This site on a NUDIX hydrolase from unclassified Candidatus Saccharibacteria poses a mixed chemical problem: leucine, isoleucine and aromatic side chains lie among many charged ones. A binder must cover the greasy parts without stranding charges away from water.

Target: MPFTKLSPEDIRRHKGTSFTGVTTVFWCYDDSCRLFLAKRSKNARDEHGRWDPGAGGLKHGQTLEDNVRRELEEEYGVEPLRLEFIGYRDVFRELDDGTPTHWLAMDFAAKIDPLKLRINESDIFDDFGWFSLDKLPSPLHSQIDPFLRLHGDKLKTIMLNV

Starting antibody Fv: VH: EVHLVESGGALVKPGGSLKLSCAASGFTFSKSDMSWVRQTPDKRLEWVATIYAKKGSTYYPDSVKGQFTISRDNAKNTLYLQMSSLKSEDTAMYYCSIIALYFPAYWGQGTSVTVSS VL: DVLMTQTPLSLPVSLGDQASISCKSSQSLKQYGPLVTEEWYLQKPGQSPKLLVYKGPPRLSGVPDRFSGSGSGTDFTLKISRVEAEDLGTYYCFQGNKYLHAFGGGTKLEIK

Folding the sequences together gives this model.
């Protein structure tokens, strides 16, 4: 029986719907214990007007750490000074047509040098900034409060261990 | 550690040309956005050129557009500024810098250019 | 191009004083897109300029708490709550986006 190889487009269409997707999320922090967040514009895929960390889907053949390093380079043009796994989250949502989705979010803390940071996809953001955990901007991405409940203490511990 | 060393500054007569170099180390030069900034004798800082790594796009203020050309050689980790038709107002200390979030984040020590008869 | 007007040109102080430096741009760079930065630099004699304040907090590593930046758009201010000898030098404001970068004319902070 011949094999039919799925196109990248077919795979992208099915991730999170026909099979569980995996994404890496990178919480970038500096040596002042602040997070880098960016405000999503109307050109972003979803969650418009909300403040968000960086994330990207896991590519086939990459480890979680390789995927985070690639996404950091692509989105912010930086190599992390320190990269540490925080934990995972099950994210259950729906598309607009009611189709259920399931993603595993793999959360990483990434220490970066703010003087090397760039924004390579500037059209999908309306603002950016550095925020302490006590003074996060509003409104936040819908998944940030669930993350903070689950992993907020660990993130804080990592950020304080300069 | 980021290290930027400018060179090629000289005394040049009006109408002359000069090419400045900036040797870079301690970071991934090929992926870094770079600029030149000059400081005139009255201590004003003036941006003169930017080159972005991803597409190689370049930008200049109107005051030097068509007169200066920024370029890079990623194999040699070197940034360049080609200056032509030099005038007395081009007399300055020329700094090479790394751009982060659209601002000069790291600066070299500068190389001095003097344009006089 | 954008004109950045920085005041005062010279600011004589006694050690321990508050100091305030103002910067005004002729136009907001946000008209070319929302991503604009505003920064402050300090240059000491014989040195290249060094970044002090980066889009408000956070401060760079090694920059004291007594420095704070505020404002946005066309008007922004640097404040020093208690001037120390190491703060003396020339301060420059900066505004930039992808296309344009502009510096203020400088403010020399010196002992009166």
């Amino acid at each position: 029986m011949p094999f039919t190889k799925l196109s990248p487009e077919d795979i992208r269409r099915h991730k999170g719907t026909s099979f569980t997707g995996v994404t890496t999320v990178f919480w970038c922090y500096d040596d002042s214990c602040r997070l880098f967040l960016a405000k999503r514009s109307k050109n972003a895929r979803d969650e418009h007007g909300r403040w968000d960390p960086g994330a990207g889907g896991l590519k086939h053949g990459q480890t979680l750490e390789d995927n985070v390093r690639r996404e950091l380079e692509e989105e912010y043009g930086v190599e992390p000074l320190r990269l540490e796994f925080i934990g995972y989250r099950d994210v259950f949502r729906e598309l607009d047509d009611g189709t259920p989705t399931h993603w595993l979010a793999m959360d990483f803390a990434a220490k970066i040098d703010p003087l090397k940071l760039r924004i390579n996809e500037s059209d999908i953001f309306d603002d950016f900034g550095w925020f302490s955990l006590d003074k996060l901007p509003s409104p936040l991405h819908s998944q940030i409060d669930p993350f903070l409940r689950l992993h907020g203490d660990k993130l804080k511990t990592i950020m304080l261990n300069v | 550690e980021v290290h930027l060393v400018e060179s090629g500054g000289a005394l040049v007569k009006p109408g002359g040309s000069l090419k400045l170099s900036c040797a870079a180390s301690g970071f991934t030069f090929s992926k870094s956005d770079m600029s030149w900034v000059r400081q005139t004798p009255d201590k004003r800082l003036e941006w003169v050129a930017t080159i972005y790594a991803k597409k190689g796009s370049t930008y200049y203020p109107d005051s030097v557009k068509g007169q200066f050309t920024i370029s890079r050689d990623n194999a040699k980790n070197t940034l360049y500024l080609q200056m032509s038709s030099l005038k007395s107002e081009d007399t300055a200390m020329y700094y090479c810098s790394i751009i982060a979030l659209y601002f000069p984040a790291y600066w070299g020590q500068g190389t001095s250019v003097t344009v006089s008869s | 191009d954008v004109l950045m007007t920085q005041t005062p040109l010279s600011l004589p102080v006694s050690l321990g004083d508050q100091a305030s430096i103002s910067c005004k741009s002729s136009q907001s760079l946000k008209q070319y897109g929302p991503l604009v930065t505003e920064e402050w630099y300090l240059q000491k004699p014989g040195q290249s300029p060094k970044l002090l304040v980066y889009k408000g907090p956070p401060r760079l590593s090694g920059v004291p708490d007594r420095f704070s930046g505020s404002g946005s758009g066309t008007d922004f201010t640097l404040k020093i709550s208690r001037v120390e000898a190491e703060d003396l030098g020339t301060y420059y404001c900066f505004q930039g986006n992808k296309y344009l970068h502009a510096f203020g004319g400088g403010t020399k902070l010196e002992i009166k």

All structures here are computed models, and every binding outcome is a prediction drawn from them rather than a measurement. Numbering runs sequentially along each chain. Binder residues are marked VH or VL; all others belong to the target. The starting design is the first running best.

## Mutant 1

VL proline 58, in CDR-L2, only grazes Arg34. What happens to binding on changing it to asparagine?

Result: It is predicted to go up, and the swap is carried forward. VL Asn58 packs against Arg34, though VH Asp33 loses its salt bridge to Arg118. Removing proline may let the loop settle more comfortably.

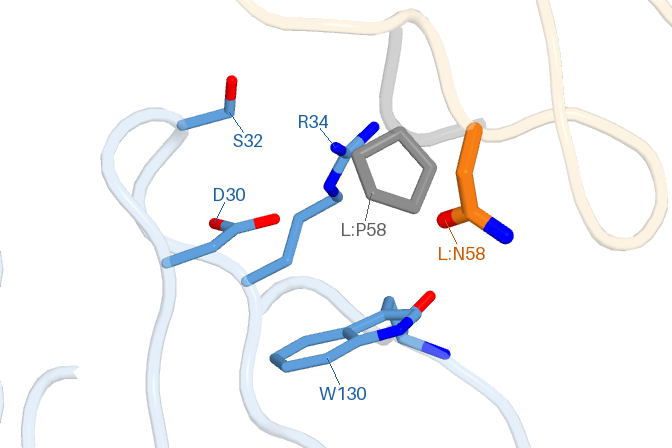
VL proline 58 (gray) to asparagine (orange), with target residues Asp30, Ser32, Arg34 and Trp130 in blue. In every panel, a dashed line is a polar contact in that particular model; the description keeps to bonds found in a majority of the models.

## Mutant 2

VH lysine 31, in CDR-H1, forms a salt bridge with Glu73 and a backbone hydrogen bond to Arg118. Lysine 31 to asparagine: keep or toss?

Result: Either; predicted binding is about the same, so lysine stays. The backbone bond survives while the Glu73 contact disappears, suggesting that this salt bridge contributes little.

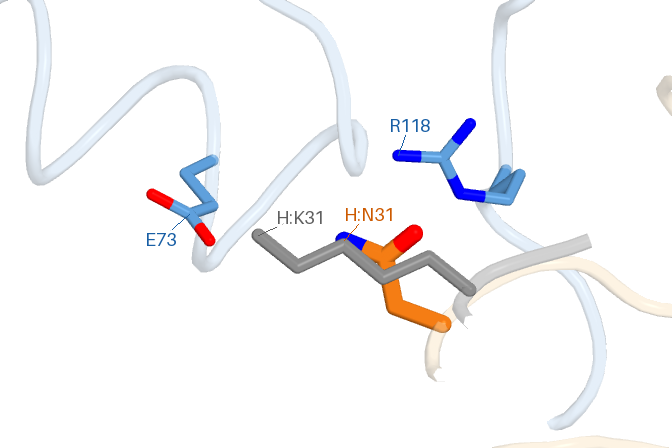
VH lysine 31 to asparagine, with Glu73 and Arg118.

## Mutant 3

VL asparagine 58 rests against Arg34. Does changing it to glycine undermine the running best?

Result: No, it keeps pace in the prediction, though it is not adopted. Glycine hardly reaches Arg34, and VL Tyr54 shifts its hydrogen bond from Arg34 to Asp30. The earlier gain may owe more to losing proline than to gaining asparagine.

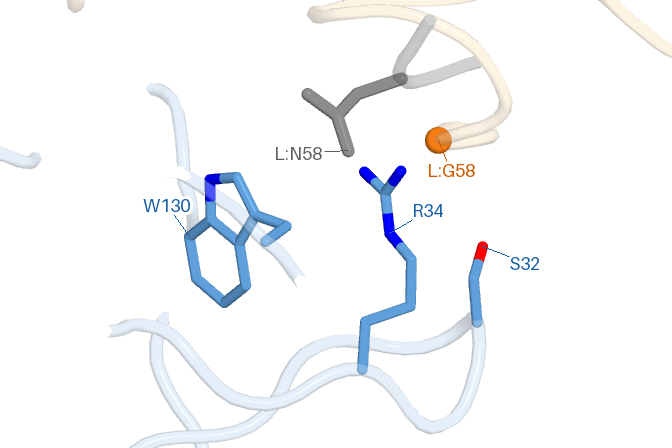
VL asparagine 58 to glycine, with Ser32, Arg34 and Trp130.

## Mutant 4

VH isoleucine 99 skims Arg118 and Asn120, while VL leucine 35, in CDR-L1, lies against Phe125, Asp126, Asp127 and Phe128. Would isoleucine 99 to tryptophan with leucine 35 to glutamate bind better or worse?

Result: Worse, by prediction, and the complex cannot be modelled reliably. Glutamate might be repelled by the aspartates, or tryptophan might be too bulky; the pair leaves the cause open.

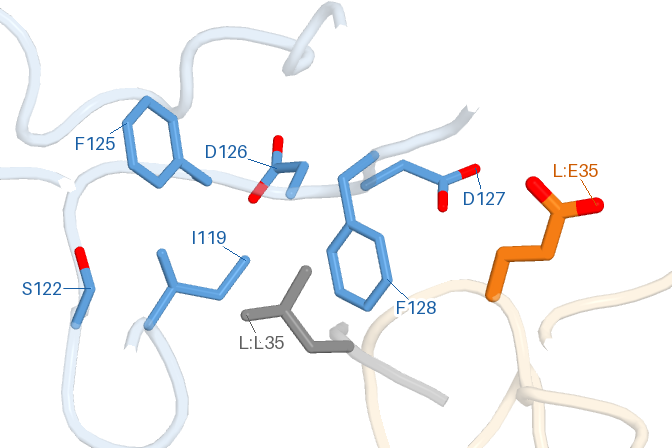
VL leucine 35 to glutamate, laid onto the earlier design's pose, with Phe125, Asp126, Asp127 and Phe128.

## Mutant 5

VL arginine 59 hydrogen-bonds to Arg34 through its own backbone. Is arginine 59 to tryptophan an upgrade?

Result: More of a predicted sidegrade, so arginine stays. The bond persists, and a backbone contact probably cares little which side chain is attached.

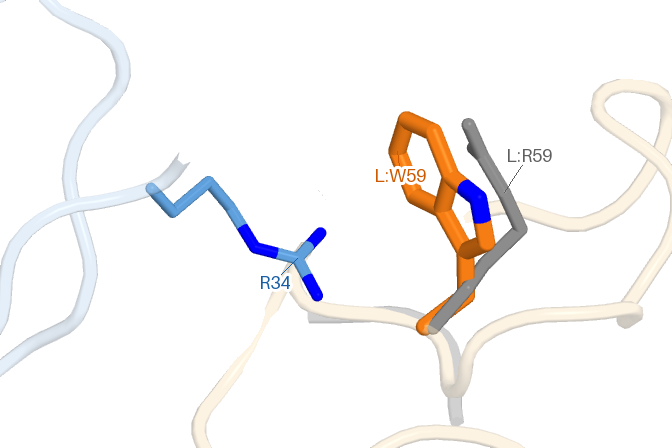
VL arginine 59 to tryptophan, with Arg34.

## Mutant 6

VL leucine 35 covers Phe125 through Phe128. Framework VL tyrosine 54 hydrogen-bonds to Arg34 and packs against Pro114 and Trp130. What happens with leucine 35 to isoleucine plus tyrosine 54 to aspartate?

Result: Predicted binding falls sharply, and no trustworthy pose emerges. Replacing an aromatic ring with a short acid plausibly costs hydrophobic packing, but isoleucine's different branching could also contribute.

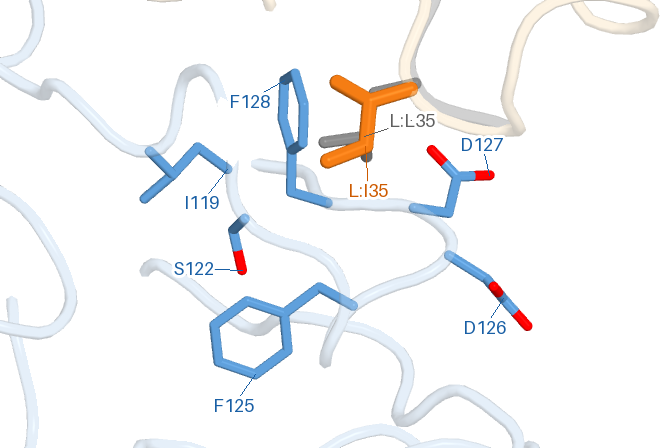
VL leucine 35 to isoleucine, with Ile119, Phe125 and Phe128.

## Mutant 7

VH serine 57 has no lasting target contact; VH alanine 100, in CDR-H3, sits against Leu115. Serine 57 to tyrosine and alanine 100 to tyrosine: keep or toss?

Result: Toss; predicted binding worsens. VH Tyr57 still finds no partner, while VH Tyr100 touches Leu115 and Lys116. Crowding is possible, but the contacts do not explain the decline.

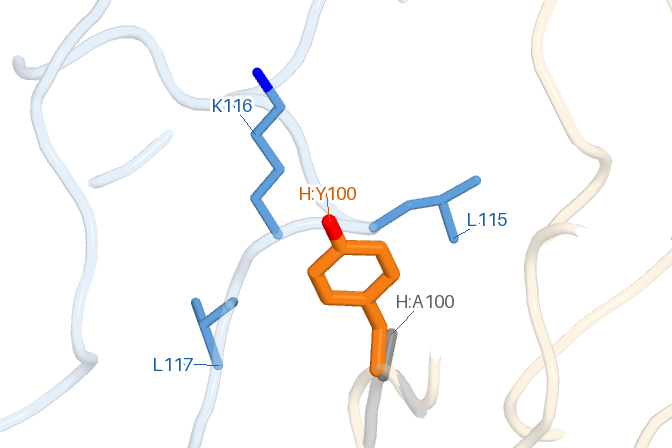
VH alanine 100 to tyrosine, with Leu115, Lys116 and Leu117.

## Mutant 8

VH tyrosine 102, in CDR-H3, packs against and hydrogen-bonds with Asn120. Does changing it to phenylalanine undermine the running best?

Result: No, it is predicted to build on it, and the swap is kept. The ring leaves Asn120 for Phe128, and VH Leu101 gains contact with Arg118. Without its hydroxyl, the ring may suit this hydrophobic patch better.

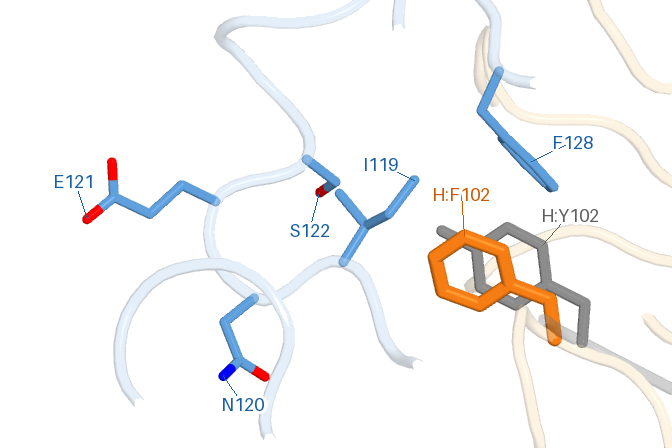
VH tyrosine 102 to phenylalanine, with Ile119, Asn120 and Phe128.

## Mutant 9

VH proline 104 makes no consistent target contact, and VL leucine 60 touches Leu115. Would proline 104 to isoleucine with leucine 60 to valine bind better or worse?

Result: Better, by prediction, and both are carried forward. VH Ile104 stays off the target and VL Val60 still meets Leu115. VL Tyr54 trades Trp130 for Leu115, and VL Asn58 gains a hydrogen bond to Arg34. The benefit may be indirect, and neither swap can claim it alone.

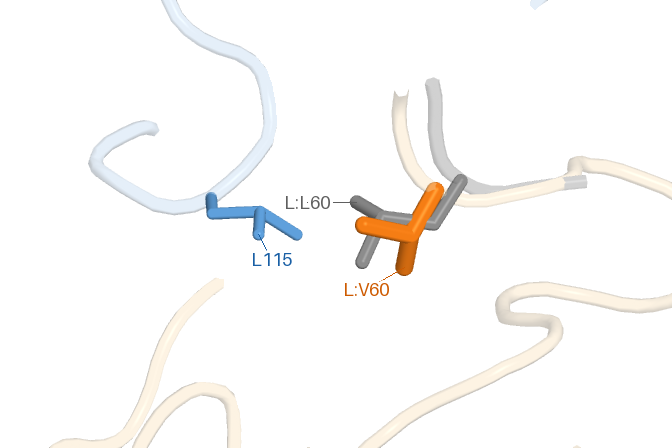
VL leucine 60 to valine, with Leu115.

## Mutant 10

VH leucine 101 nestles among Phe36, Leu117, Arg118, Ile119 and Phe128, bonding backbone to backbone with Leu117. Is leucine 101 to histidine an upgrade?

Result: No, a predicted downgrade. Histidine hydrogen-bonds with Leu117 and Asn120 but loses Phe36, Arg118 and Ile119. A polar ring probably fits this largely greasy pocket poorly.

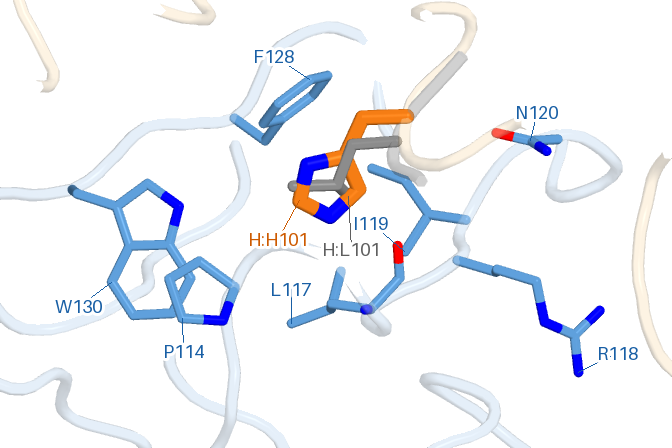
VH leucine 101 to histidine, with Leu117, Ile119, Asn120 and Phe128.

## Mutant 11

VH lysine 54, in CDR-H2, leans on Asn120. What happens to binding on changing it to tyrosine?

Result: It likely stays put, and lysine remains. Tyrosine makes the same contact, so reach may matter more than charge here.

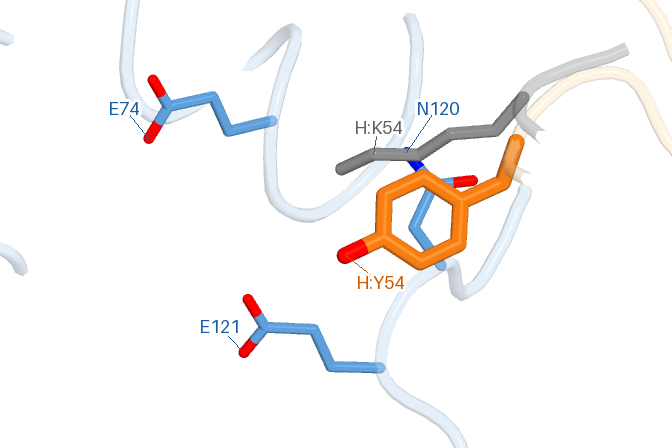
VH lysine 54 to tyrosine, with Glu74, Asn120 and Glu121.

## Mutant 12

In CDR-L2, VL proline 57 has no stable contact and VL serine 61 brushes Asp31. Proline 57 to aspartate with serine 61 to leucine: keep or toss?

Result: Keep; predicted binding improves, giving a new running best. VL Leu61 packs against Asp31, while VL Asp57 stays clear of the target. Added packing or a freer loop could be responsible.

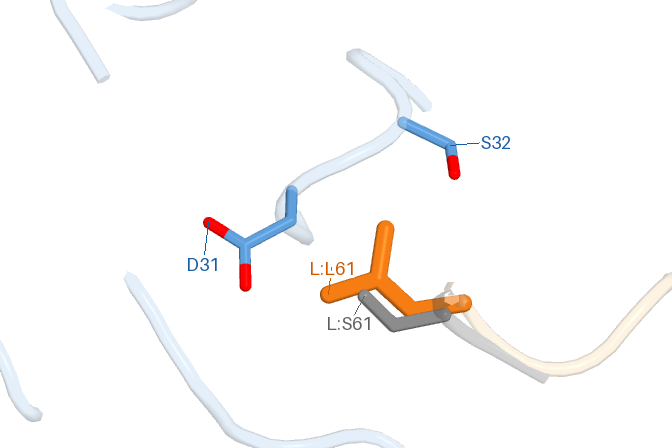
VL serine 61 to leucine, with Asp31 and Ser32.

## Mutant 13

VL asparagine 58 now hydrogen-bonds to Arg34 and packs against it and Trp130. Does changing it to aspartate undermine the running best?

Result: Yes, predicted binding weakens. Aspartate forms a salt bridge with Arg34 but loses Trp130. Since glycine was tolerated earlier, the charge itself may be the trouble, with VL Asp57 next door.

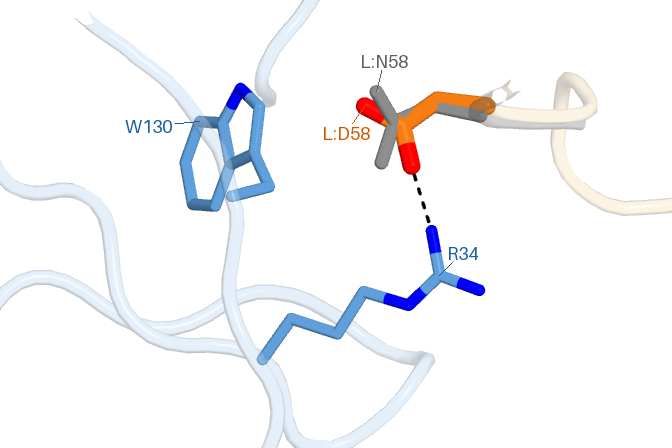
VL asparagine 58 to aspartate, with Arg34 and Trp130.

## Mutant 14

VH phenylalanine 103 presses on Leu115. Would phenylalanine 103 to arginine bind better or worse?

Result: Far worse, by prediction. Arginine still touches Leu115 and hydrogen-bonds to the Pro114 backbone, but VH Ala100 loses Leu115 and VH Leu101 loses Phe36. A charge here probably unsettles the hydrophobic cluster.

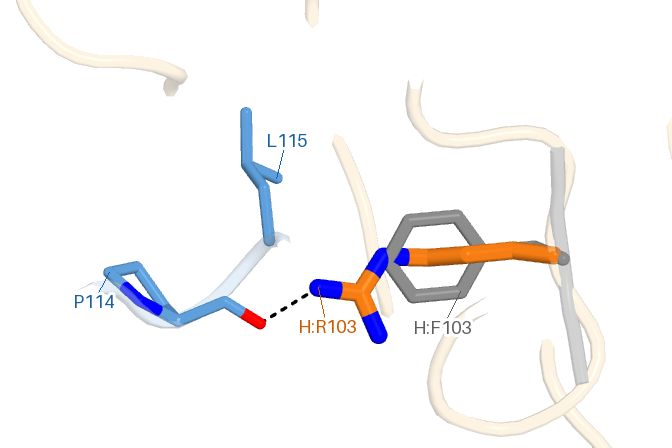
VH phenylalanine 103 to arginine, with Pro114 and Leu115.

## Mutant 15

VH phenylalanine 102 now only grazes Ile119 and Phe128, and VH alanine 105 contacts Leu115. Is phenylalanine 102 to tyrosine with alanine 105 to glycine an upgrade?

Result: No, a large predicted downgrade. Tyrosine skims Ile119 and Ser122, and glycine scarcely reaches Leu115. The pair reverses an earlier favorable swap and removes a methyl group from the interface; both may contribute.

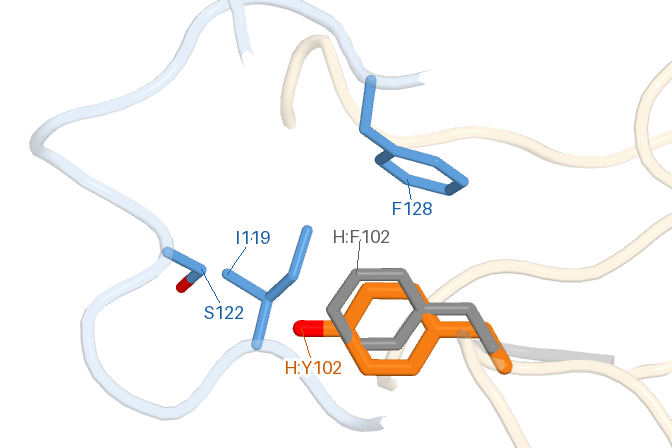
VH phenylalanine 102 to tyrosine, with Ile119, Ser122 and Phe128.

## Mutant 16

VH tyrosine 106 also lies against Leu115. What happens to binding on changing it to proline?

Result: It is predicted to drop steeply, with no dependable pose. Proline removes the aromatic ring and constrains the backbone, which may distort CDR-H3.

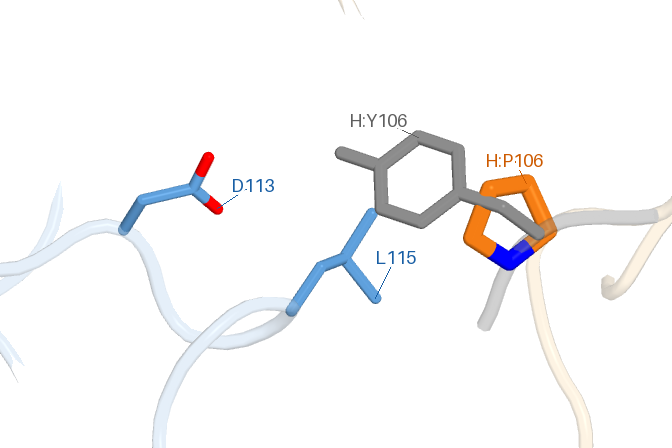
VH tyrosine 106 to proline, with Asp113 and Leu115.

## Mutant 17

VH lysine 54 touches Asn120 and pairs with Glu121. VL tyrosine 54 hydrogen-bonds to Arg34 and packs against Pro114, Leu115 and Trp130. VH lysine 54 to asparagine with VL tyrosine 54 to leucine: keep or toss?

Result: Toss; predicted binding worsens. Asparagine loses steady contact, and leucine only brushes the tyrosine's packing partners. Both seem too short, though their effects cannot be separated.

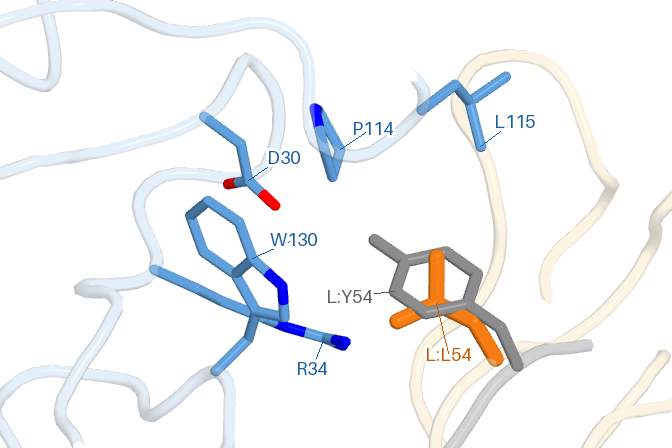
VL tyrosine 54 to leucine, with Arg34, Pro114, Leu115 and Trp130.

## The overall best

Mutant 12 is predicted to bind far better than the start, with a confidently modelled interface. It carries the new residues VH Phe102 and Ile104 and VL Asp57, Asn58, Val60 and Leu61.

Final design: VH: EVHLVESGGALVKPGGSLKLSCAASGFTFSKSDMSWVRQTPDKRLEWVATIYAKKGSTYYPDSVKGQFTISRDNAKNTLYLQMSSLKSEDTAMYYCSIIALFFIAYWGQGTSVTVSS VL: DVLMTQTPLSLPVSLGDQASISCKSSQSLKQYGPLVTEEWYLQKPGQSPKLLVYKGDNRVLGVPDRFSGSGSGTDFTLKISRVEAEDLGTYYCFQGNKYLHAFGGGTKLEIK

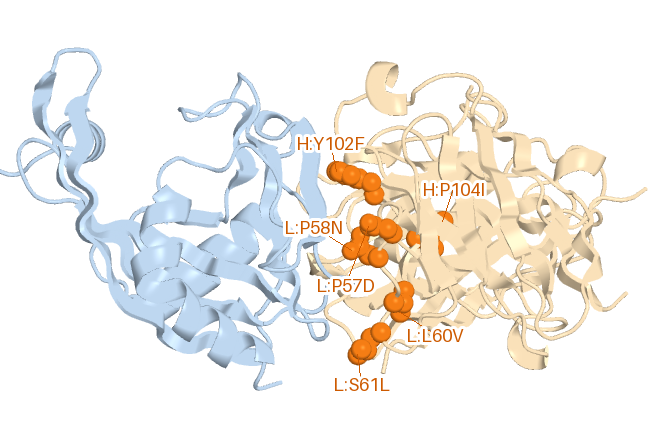
The final complex, with the target pale blue, the binder pale orange and side chains changed from the start as orange spheres.

## What this target wants

The predictions favor a hydrophobic CDR-H3: leucine at VH 101 among Phe36, Leu117, Ile119 and Phe128, phenylalanine at VH 102, and VH Phe103 and Tyr106 against Leu115. They also support keeping small VH Ala100 and Ala105 beside Leu115, VL Leu35 over Phe125 and Phe128, and aromatic VL Tyr54 by Pro114 and Trp130, although these were changed only in pairs.

Near Arg34, the models prefer a neutral residue other than proline at VL 58. VH 31, VH 54 and VL 59 each tolerate at least one substitute. They disfavor histidine at VH 101, arginine at VH 103 and proline at VH 106. A new hydrogen bond or salt bridge is not predicted to pay where it costs hydrophobic packing.